# Mutating a nanobody against Cohnella kinase-associated protein B

Target, kinase-associated protein B from Cohnella (possibly a single domain): MLDVGQIVKAEHKTGQYIGKVASADERRVLVEIMAVLRHPQQGDLHSAYDPDAALFHERRASAEREKVWVMLRDAVPYAGEVPAYRESLAAAWEAEIRRIDRMRRWSEQCLQCLDTLGKDYGLHSES

Starting nanobody: EVQLVESGGGLVQAGGSLRLSCVASGIDIDDSSIAWYRQPPGNERDWVATIILERTFYADSVKGRFTVSRDNAKNTLYLQMNSLEPEDTATYYCWDIRNLIWGQGTLVTVSS

The two are predicted to dock like this:
């Protein structure tokens, strides 16, 4: 399905990229990175959202022209514009910061709800 | 339509200070992600500083001398530049990271 030289959207280690097919076999495709669409996730992926994980992994986005192997199912043809690498990295990095900030704010709202419910249940009297 | 307009550039002596403004329209500066870049004469654009939410980031070459801040009432982002050096001479641009919109630029010249 994928040919050498074809432009693809690829998933790699929780990041998403635009790249060019450099090589392919029956199971995998080697993708040369052209742009970042989504920045990789941070932290321990096996213990999702664990802020106390013993090792909190820092993951970089794949570099421009880096060649990465991805499973064939994780690469699809891409027909859109290919942004400049540095602009795409900045945008992906910014988007990931905002995604995590939304989760932080959501969690704060949940705690506020539970505080109110605790009062409604008679488990505390803090007003 | 998103627009960014820089101003406040000019001629300043080394060691001096200057404050640049980036006035936004079509977006709320409080919820924006804006970077400052600069283009020295005859050179490529270099990253200077970025502000995303309450987080600020600075290039090593300007850290401690430049500060980014917001004025939500004026929908304006500022770049305060202190202890200016001749190497800071450039056209300064603000860039909306999310919308990929550049301002027109404002020239800063630092004389020795």
């Amino acid at each position: 399905m994928l040919d050498v030289g074809q432009i693809v959207k690829a998933e790699h280690k929780t990041g998403q990229y635009i790249g060019k097919v450099a090589s392919a076999d029956e199971r995998r495709v080697l993708v040369e990175i052209m742009a970042v669409l989504r920045h990789p996730q941070q932290g321990d992926l096996h213990s999702a959202y664990d802020p106390d994980a013993a090792l909190f992994h820092e993951r970089r986005a794949s570099a421009e022209r880096e060649k990465v192997w991805v499973m064939l199912r994780d690469a699809v043809p891409y027909a859109g514009e290919v942004p400049a690498y540095r602009e795409s990295l900045a945008a992906a990095w910014e988007a990931e910061i905002r995604r995590i900030d939304r989760m932080r704010r959501w969690s704060e709202q949940c705690l506020q709800c539970l505080d109110t419910l605790g009062k409604d249940y008679g488990l505390h009297s803090e007003s | 339509e998103v627009q960014l307009v820089e101003s406040g550039g000019g001629l300043v002596q080394a060691g001096g200070s200057l404050r640049l403004s980036c006035v936004a329209s079509g977006i709320d500066i409080d919820d924006s992600s804006i970077a400052w870049y600069r283009q020295p004469p005859g050179n490529e654009r270099d990253w200077v500083a970025t502000i995303i939410l309450e987080r600020t980031f600075y290039a090593d070459s300007v850290k401690g001398r430049f500060t980014v801040s917001r004025d939500n009432a004026k929908n304006t982002l500022y770049l305060q530049m202190n202890s200016l050096e001749p190497e800071d001479t450039a056209t300064y641009y603000c860039w909306d990271i999310r919308n990929l919109i550049w301002g027109q630029g404002t020239l800063v010249t630092v004389s020795s």

The site was a helical surface where the target's Ala90, Trp93 and Ile97 offered nonpolar contact beside charged Glu94, Arg98 and Asp101. Numbering is sequential along each chain, not an antibody scheme, and replacements always refer to the binder. All structures and binding changes here were predicted, not measured.

## 1. p.Thr50Tyr

The p.Thr50Tyr substitution enhanced predicted affinity. In CDR2, threonine had only grazed the target's Trp93, whereas tyrosine packed against it, probably because the larger ring bridged the gap. This mutant became the working design.

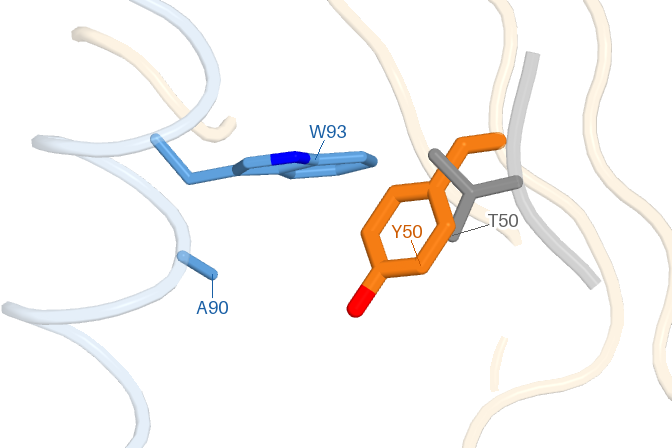
Position 50 with p.Thr50Tyr near target Ala90 and Trp93, with the old side chain gray, the new one orange and target residues blue. These views use one predicted model apiece and draw its polar contacts as dashes; the text follows the consensus of the predictions, so the two can differ.

## 2. p.Ser33His

When p.Ser33His was applied, predicted binding fell sharply. Ser33 in CDR1 had hydrogen-bonded to target Glu94 and Arg98 while nestling against Glu94. The mutant could not be docked reliably, suggesting that a ring was too bulky there.

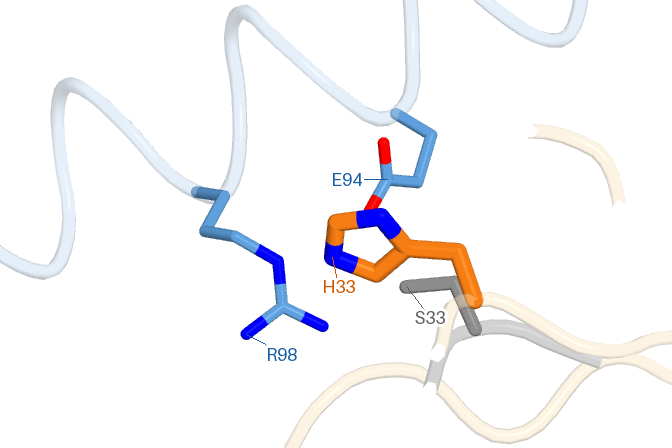
The p.Ser33His mutant laid onto the earlier pose, with target Glu94 and Arg98.

## 3. p.Tyr50Thr, p.Arg55Tyr, p.Arg98Leu

Together, p.Tyr50Thr, p.Arg55Tyr and p.Arg98Leu produced much weaker predicted binding, with no dependable pose. The set removed the ring against target Trp93, altered a marginal CDR2 contact with target Ile97, and took away the CDR3 arginine beside target Glu94. Their individual costs could not be separated.

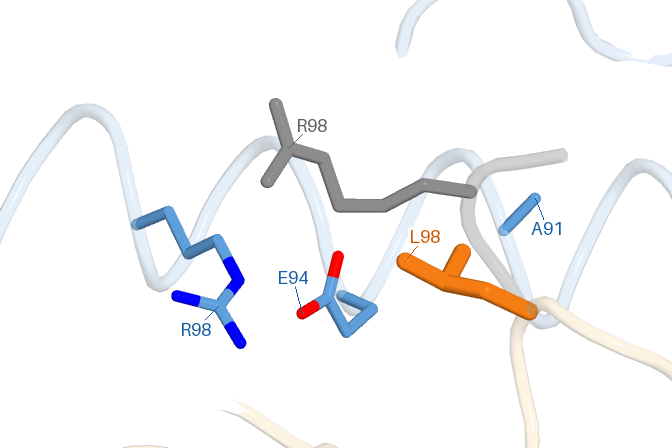
The p.Arg98Leu replacement beside target Ala91, Glu94 and Arg98.

## 4. p.Ser32Val, p.Leu53Trp, p.Arg98Tyr

With p.Ser32Val, p.Leu53Trp and p.Arg98Tyr, modelled binding dropped steeply and the placement became uncertain. The binder's Ser32, Leu53 and Arg98 had all bordered the target's Arg98, Ser32 only faintly. Adding branching and two rings around that one residue may have crowded it.

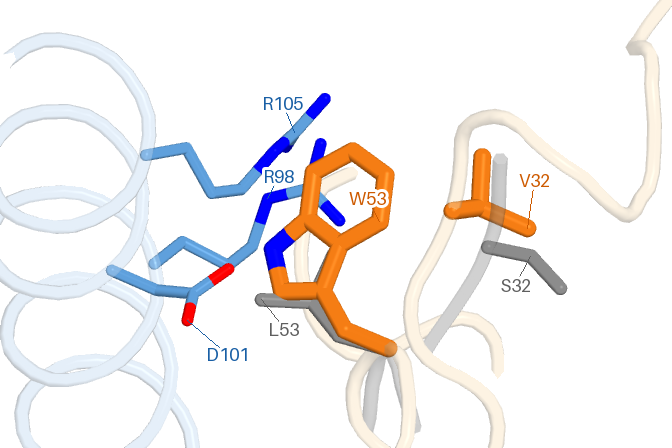
The p.Leu53Trp and p.Ser32Val replacements near target Arg98, Asp101 and Arg105.

## 5. p.Leu53Lys, p.Trp95Ile

The p.Leu53Lys and p.Trp95Ile substitutions greatly reduced predicted affinity, leaving no credible pose. Leu53 in CDR2 had rested on target Arg98 and Asp101, and Trp95 in CDR3 on target Glu87 and Ala90. Lysine might have been repelled by the arginine, or isoleucine might have covered too little surface.

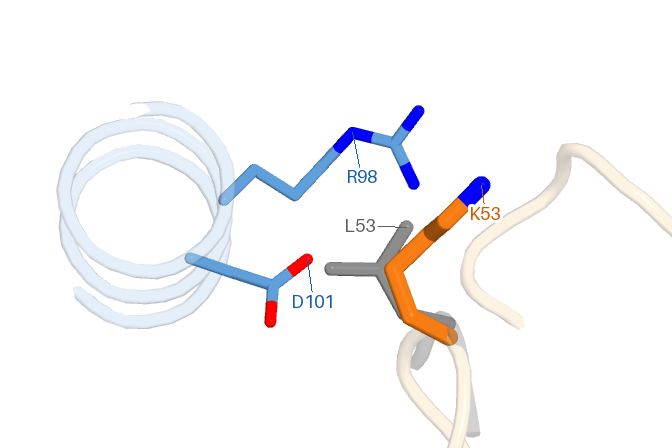
The p.Leu53Lys replacement near target Arg98 and Asp101.

## 6. p.Asp31Ser

When p.Asp31Ser was applied, predicted binding stayed flat. This CDR1 position gave up its salt bridge to target Arg98 but had a backbone hydrogen bond to it, so the charge seemed dispensable. The working design kept Asp31.

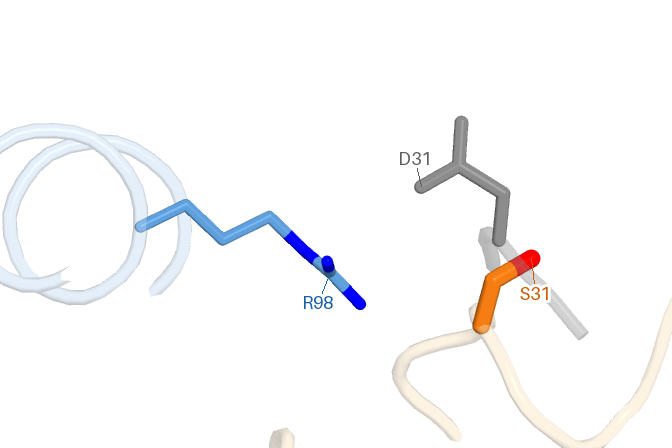
The p.Asp31Ser replacement beside target Arg98.

## 7. p.Ser33Leu, p.Tyr50Trp, p.Arg98Asn

Combining p.Ser33Leu, p.Tyr50Trp and p.Arg98Asn produced far weaker computed binding and no trustworthy complex. Leucine lacked serine's hydroxyl for bonding to target Glu94 and Arg98, asparagine lacked a charge to complement Glu94, and tryptophan enlarged the ring facing target Trp93. Any of these could have mattered.

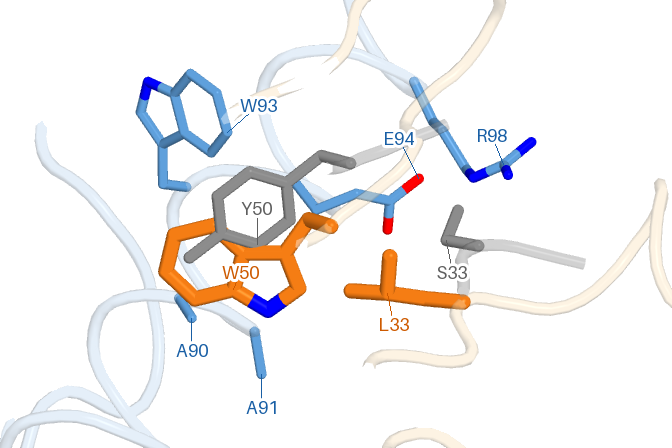
The p.Ser33Leu and p.Tyr50Trp replacements near target Ala90, Trp93, Glu94 and Arg98.

## 8. p.Phe57Met

With p.Phe57Met, predicted binding went far down, and the binder found no convincing position. Phe57 in CDR2 had lain against target Trp93. Methionine is also hydrophobic, so the likely loss was the flat, rigid aromatic face.

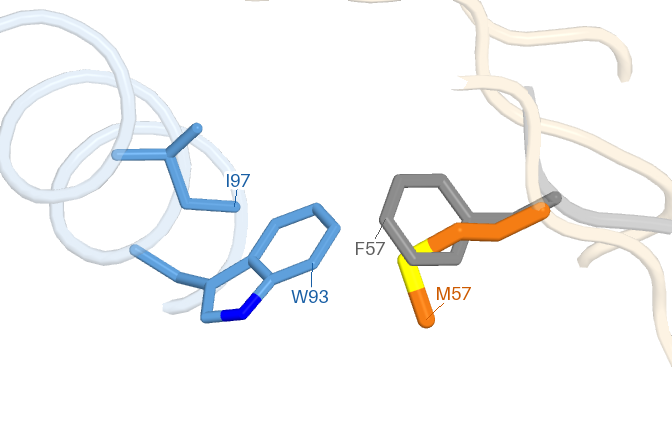
The p.Phe57Met replacement near target Trp93 and Ile97.

## 9. p.Tyr50Lys

The p.Tyr50Lys substitution severely reduced predicted affinity, and no reliable pose emerged. Tyrosine's contact with target Trp93 was probably only part of the story, since the original threonine had been tolerated. Burying a charge there may have added a penalty.

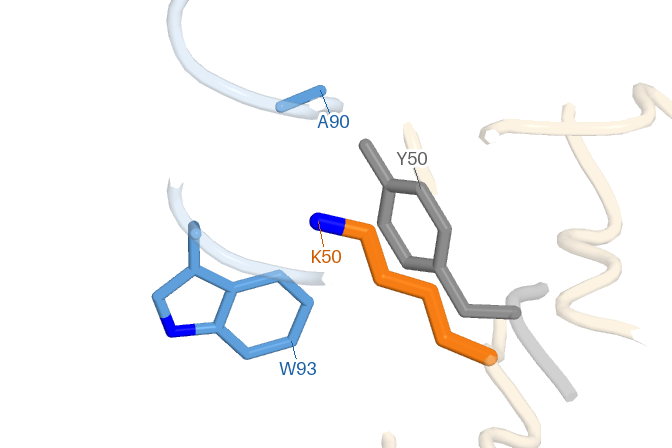
The p.Tyr50Lys replacement near target Ala90 and Trp93.

## 10. p.Asp31Arg, p.Ser33Lys

When p.Asp31Arg and p.Ser33Lys were applied, modelled binding plunged and the docking became unreliable. Both CDR1 residues had been polar partners of target Arg98. Two long, positive side chains plausibly repelled it, despite target Glu94 nearby.

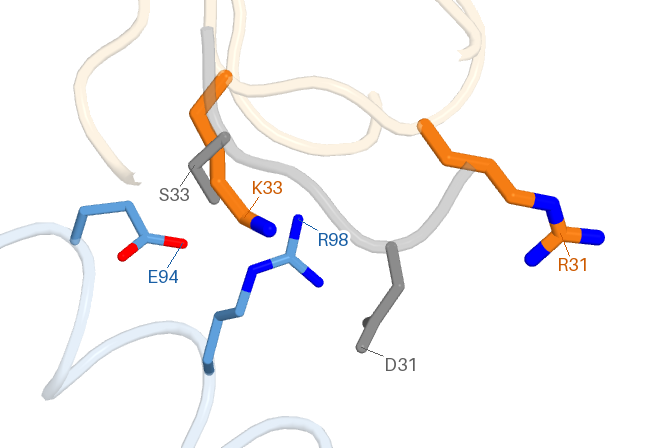
The p.Ser33Lys and p.Asp31Arg replacements near target Glu94 and Arg98.

## 11. p.Tyr50Met, p.Phe57Ile, p.Leu100Thr

The trio p.Tyr50Met, p.Phe57Ile and p.Leu100Thr produced much weaker predicted binding, without a well-defined pose. Leu100 in CDR3 had only brushed target Ala91, so losing both rings against target Trp93 was the likelier cause.

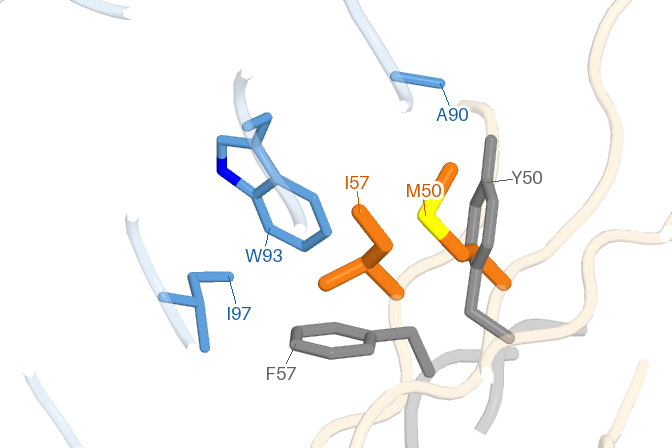
The p.Tyr50Met and p.Phe57Ile replacements near target Ala90, Trp93 and Ile97.

## 12. p.Ser32Ala, p.Phe57Trp

With p.Ser32Ala and p.Phe57Trp, predicted binding went up. Trp57 kept phenylalanine's contact with target Trp93 and also reached target Ile97, while Ala32, like serine, hardly met target Arg98. The broader ring was a plausible explanation, though it was not tested alone. Both replacements entered the working design.

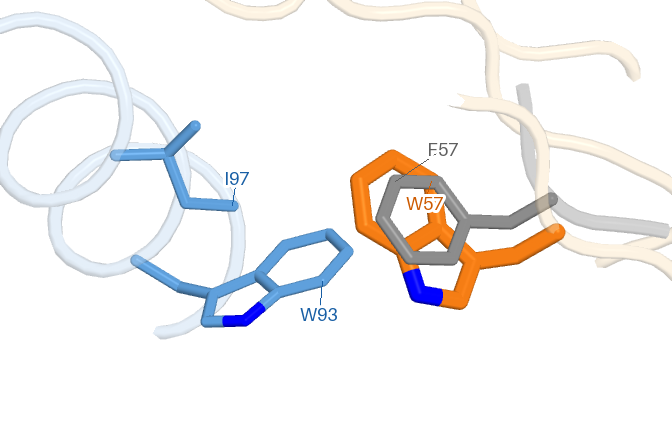
The p.Phe57Trp replacement near target Trp93 and Ile97.

## 13. p.Ser33Tyr

The p.Ser33Tyr substitution sharply reduced predicted affinity and left the pose unresolved. Tyrosine has a hydroxyl too, but probably held it too far out to reproduce serine's bonds to target Glu94 and Arg98.

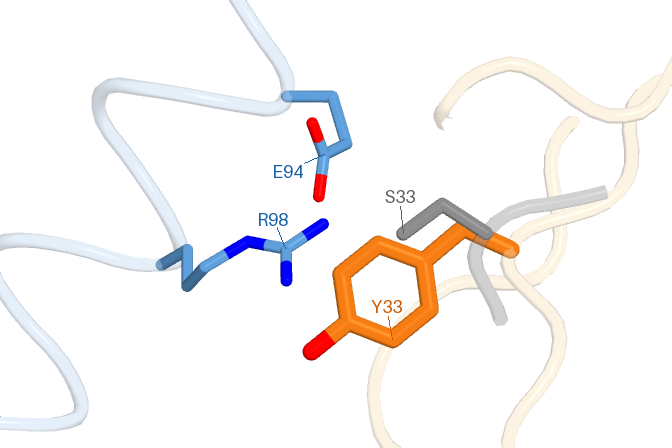
The p.Ser33Tyr replacement near target Glu94 and Arg98.

## 14. p.Tyr50Val, p.Arg98Trp

When p.Tyr50Val and p.Arg98Trp were applied, computed binding fell a long way, with no dependable placement. Valine offered target Trp93 less surface, and tryptophan could not replace the binder arginine's salt bridge to target Glu94. Either or both may have been responsible.

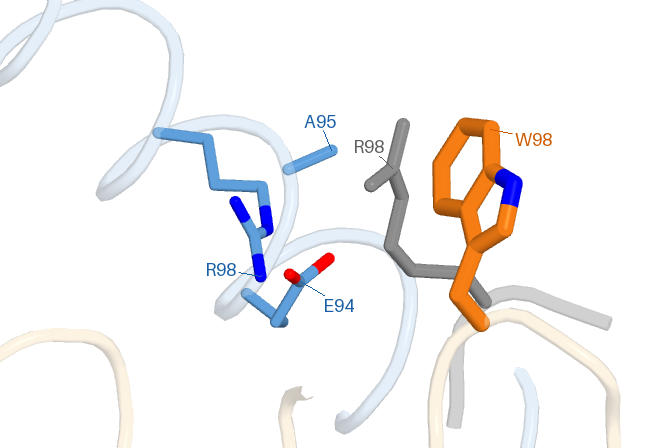
The p.Arg98Trp replacement near target Glu94, Ala95 and Arg98.

## 15. p.Leu53Pro, p.Arg98Gln

Pairing p.Leu53Pro with p.Arg98Gln produced far weaker predicted binding. Gln98 still lay against target Glu94 and traded like-charge proximity to target Arg98 for a hydrogen bond, but the Glu94 salt bridge was gone. Pro53 made no consistent contact where leucine had met target Arg98 and Asp101.

The binder also lost Asp31's salt bridge, Ile52's contact with target Trp93 and its own Ile97's contact with target Ala90, suggesting a wider shift.

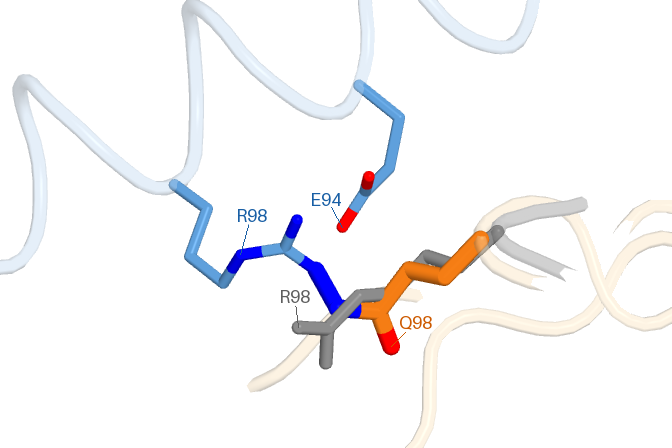
The p.Arg98Gln replacement beside target Glu94 and Arg98.

## 16. p.Arg55Tyr, p.Trp95Tyr, p.Leu100Tyr

With p.Arg55Tyr, p.Trp95Tyr and p.Leu100Tyr, predicted binding went up. Where arginine had skimmed target Ile97, Tyr55 packed against both Ile97 and Asp101 and hydrogen-bonded to the latter. Tyr100 turned leucine's glancing contacts into coverage of target Pro83, Glu87, Ser88 and Ala91. Tyr95 kept target Glu87 but gave up Ala90.

Tyrosine's ring and hydroxyl likely suited these partly polar edges, although no single replacement could be credited. All three joined the working design.

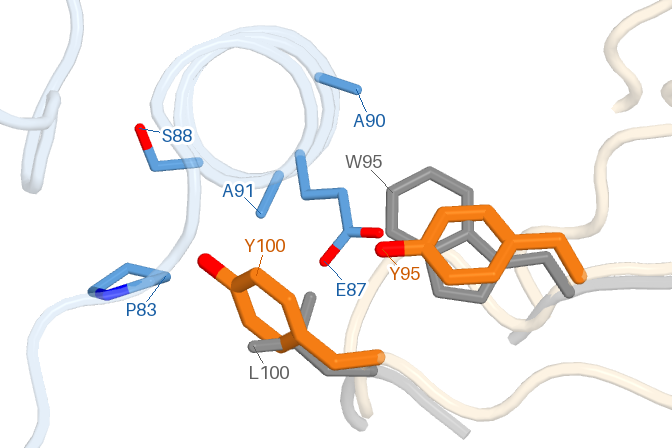
The p.Leu100Tyr and p.Trp95Tyr replacements near target Pro83, Glu87, Ser88, Ala90 and Ala91.

## 17. p.Ile97Val

The p.Ile97Val substitution was essentially neutral for predicted affinity. This shorter CDR3 side chain retained target Ala90 and Glu94 but lost Ala91, apparently a minor contact. The working design kept isoleucine.

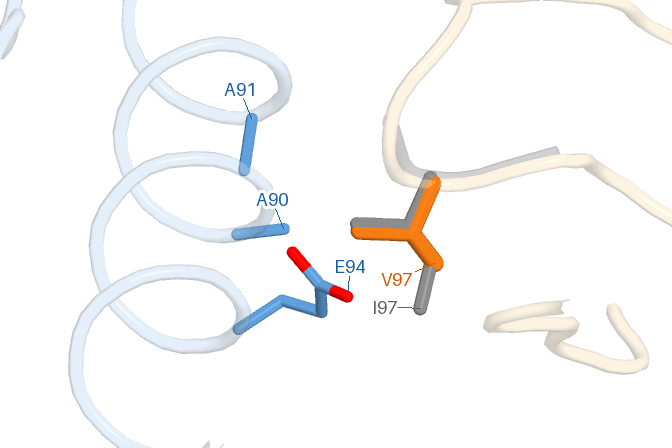
The p.Ile97Val replacement near target Ala90, Ala91 and Glu94.

## 18. p.Ile97Leu

When p.Ile97Leu was applied, predicted binding stayed about level. Leucine held target Glu94 but neither Ala90 nor Ala91, and binder Tyr95 lost its packing on target Glu87. The contacts did not explain why this cost so little. Isoleucine again stayed.

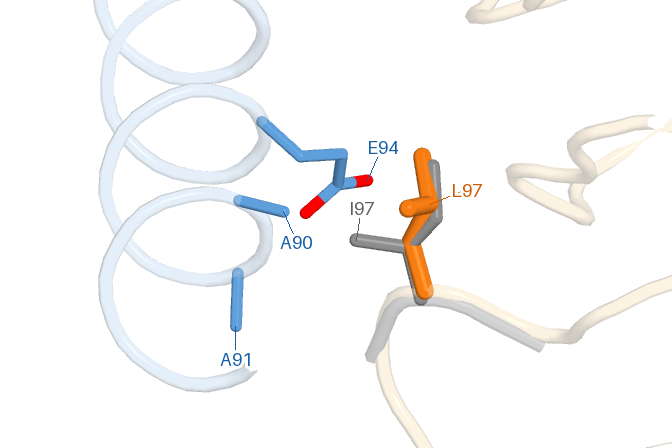
The p.Ile97Leu replacement near target Ala90, Ala91 and Glu94.

## 19. p.Trp57Met

The p.Trp57Met replacement produced much weaker predicted binding. Methionine still touched target Trp93 but no longer reached target Ile97. Since it had also fared badly against phenylalanine, the position appeared to favor an aromatic ring.

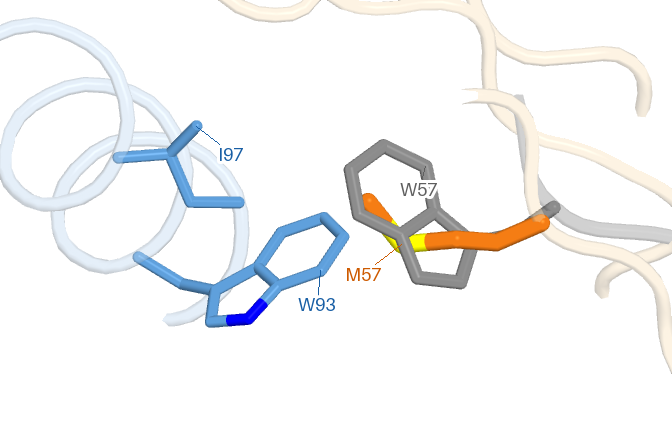
The p.Trp57Met replacement near target Trp93 and Ile97.

## What the target favored

The best design was mutant 16, carrying p.Ser32Ala, p.Thr50Tyr, p.Arg55Tyr, p.Trp95Tyr, p.Phe57Trp and p.Leu100Tyr. It was predicted to bind far better than the start, with moderate confidence in the modelled interface.

Final sequence: EVQLVESGGGLVQAGGSLRLSCVASGIDIDDASIAWYRQPPGNERDWVAYIILEYTWYADSVKGRFTVSRDNAKNTLYLQMNSLEPEDTATYYCYDIRNYIWGQGTLVTVSS

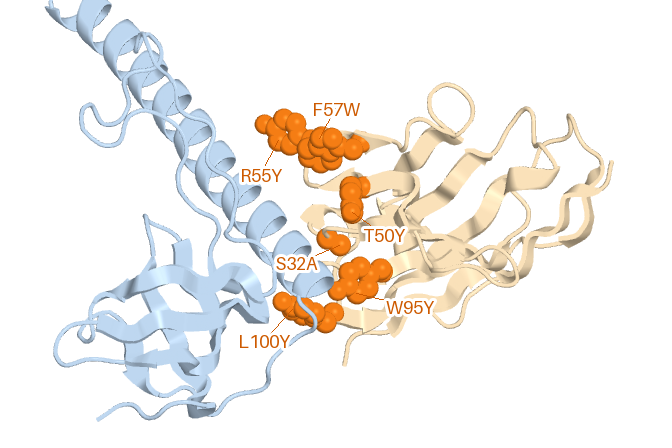
The final complex, with the target pale blue, the binder pale orange and side chains that differ from the start as orange spheres.

The predictions favored an aromatic patch over target Trp93 and Ile97, built from binder Tyr50 and Trp57 alongside Ile52. At the charged center they favored small, polar Ser33 bonding to target Glu94 and Arg98. Binder Leu53 and Arg98 looked worth keeping for packing and a salt bridge respectively, though neither was changed alone. At the edges, tyrosines at binder positions 55, 95 and 100 were favored as a group, reaching target Asp101 on one side and the surface around Glu87 on the other.

Binder position 31 tolerated serine, and position 97 accepted valine or leucine. The predictions argued against bulk at 33, lysine at 50 and giving up the ring at 57, and, less directly, against adding positive charge near the target's Arg98.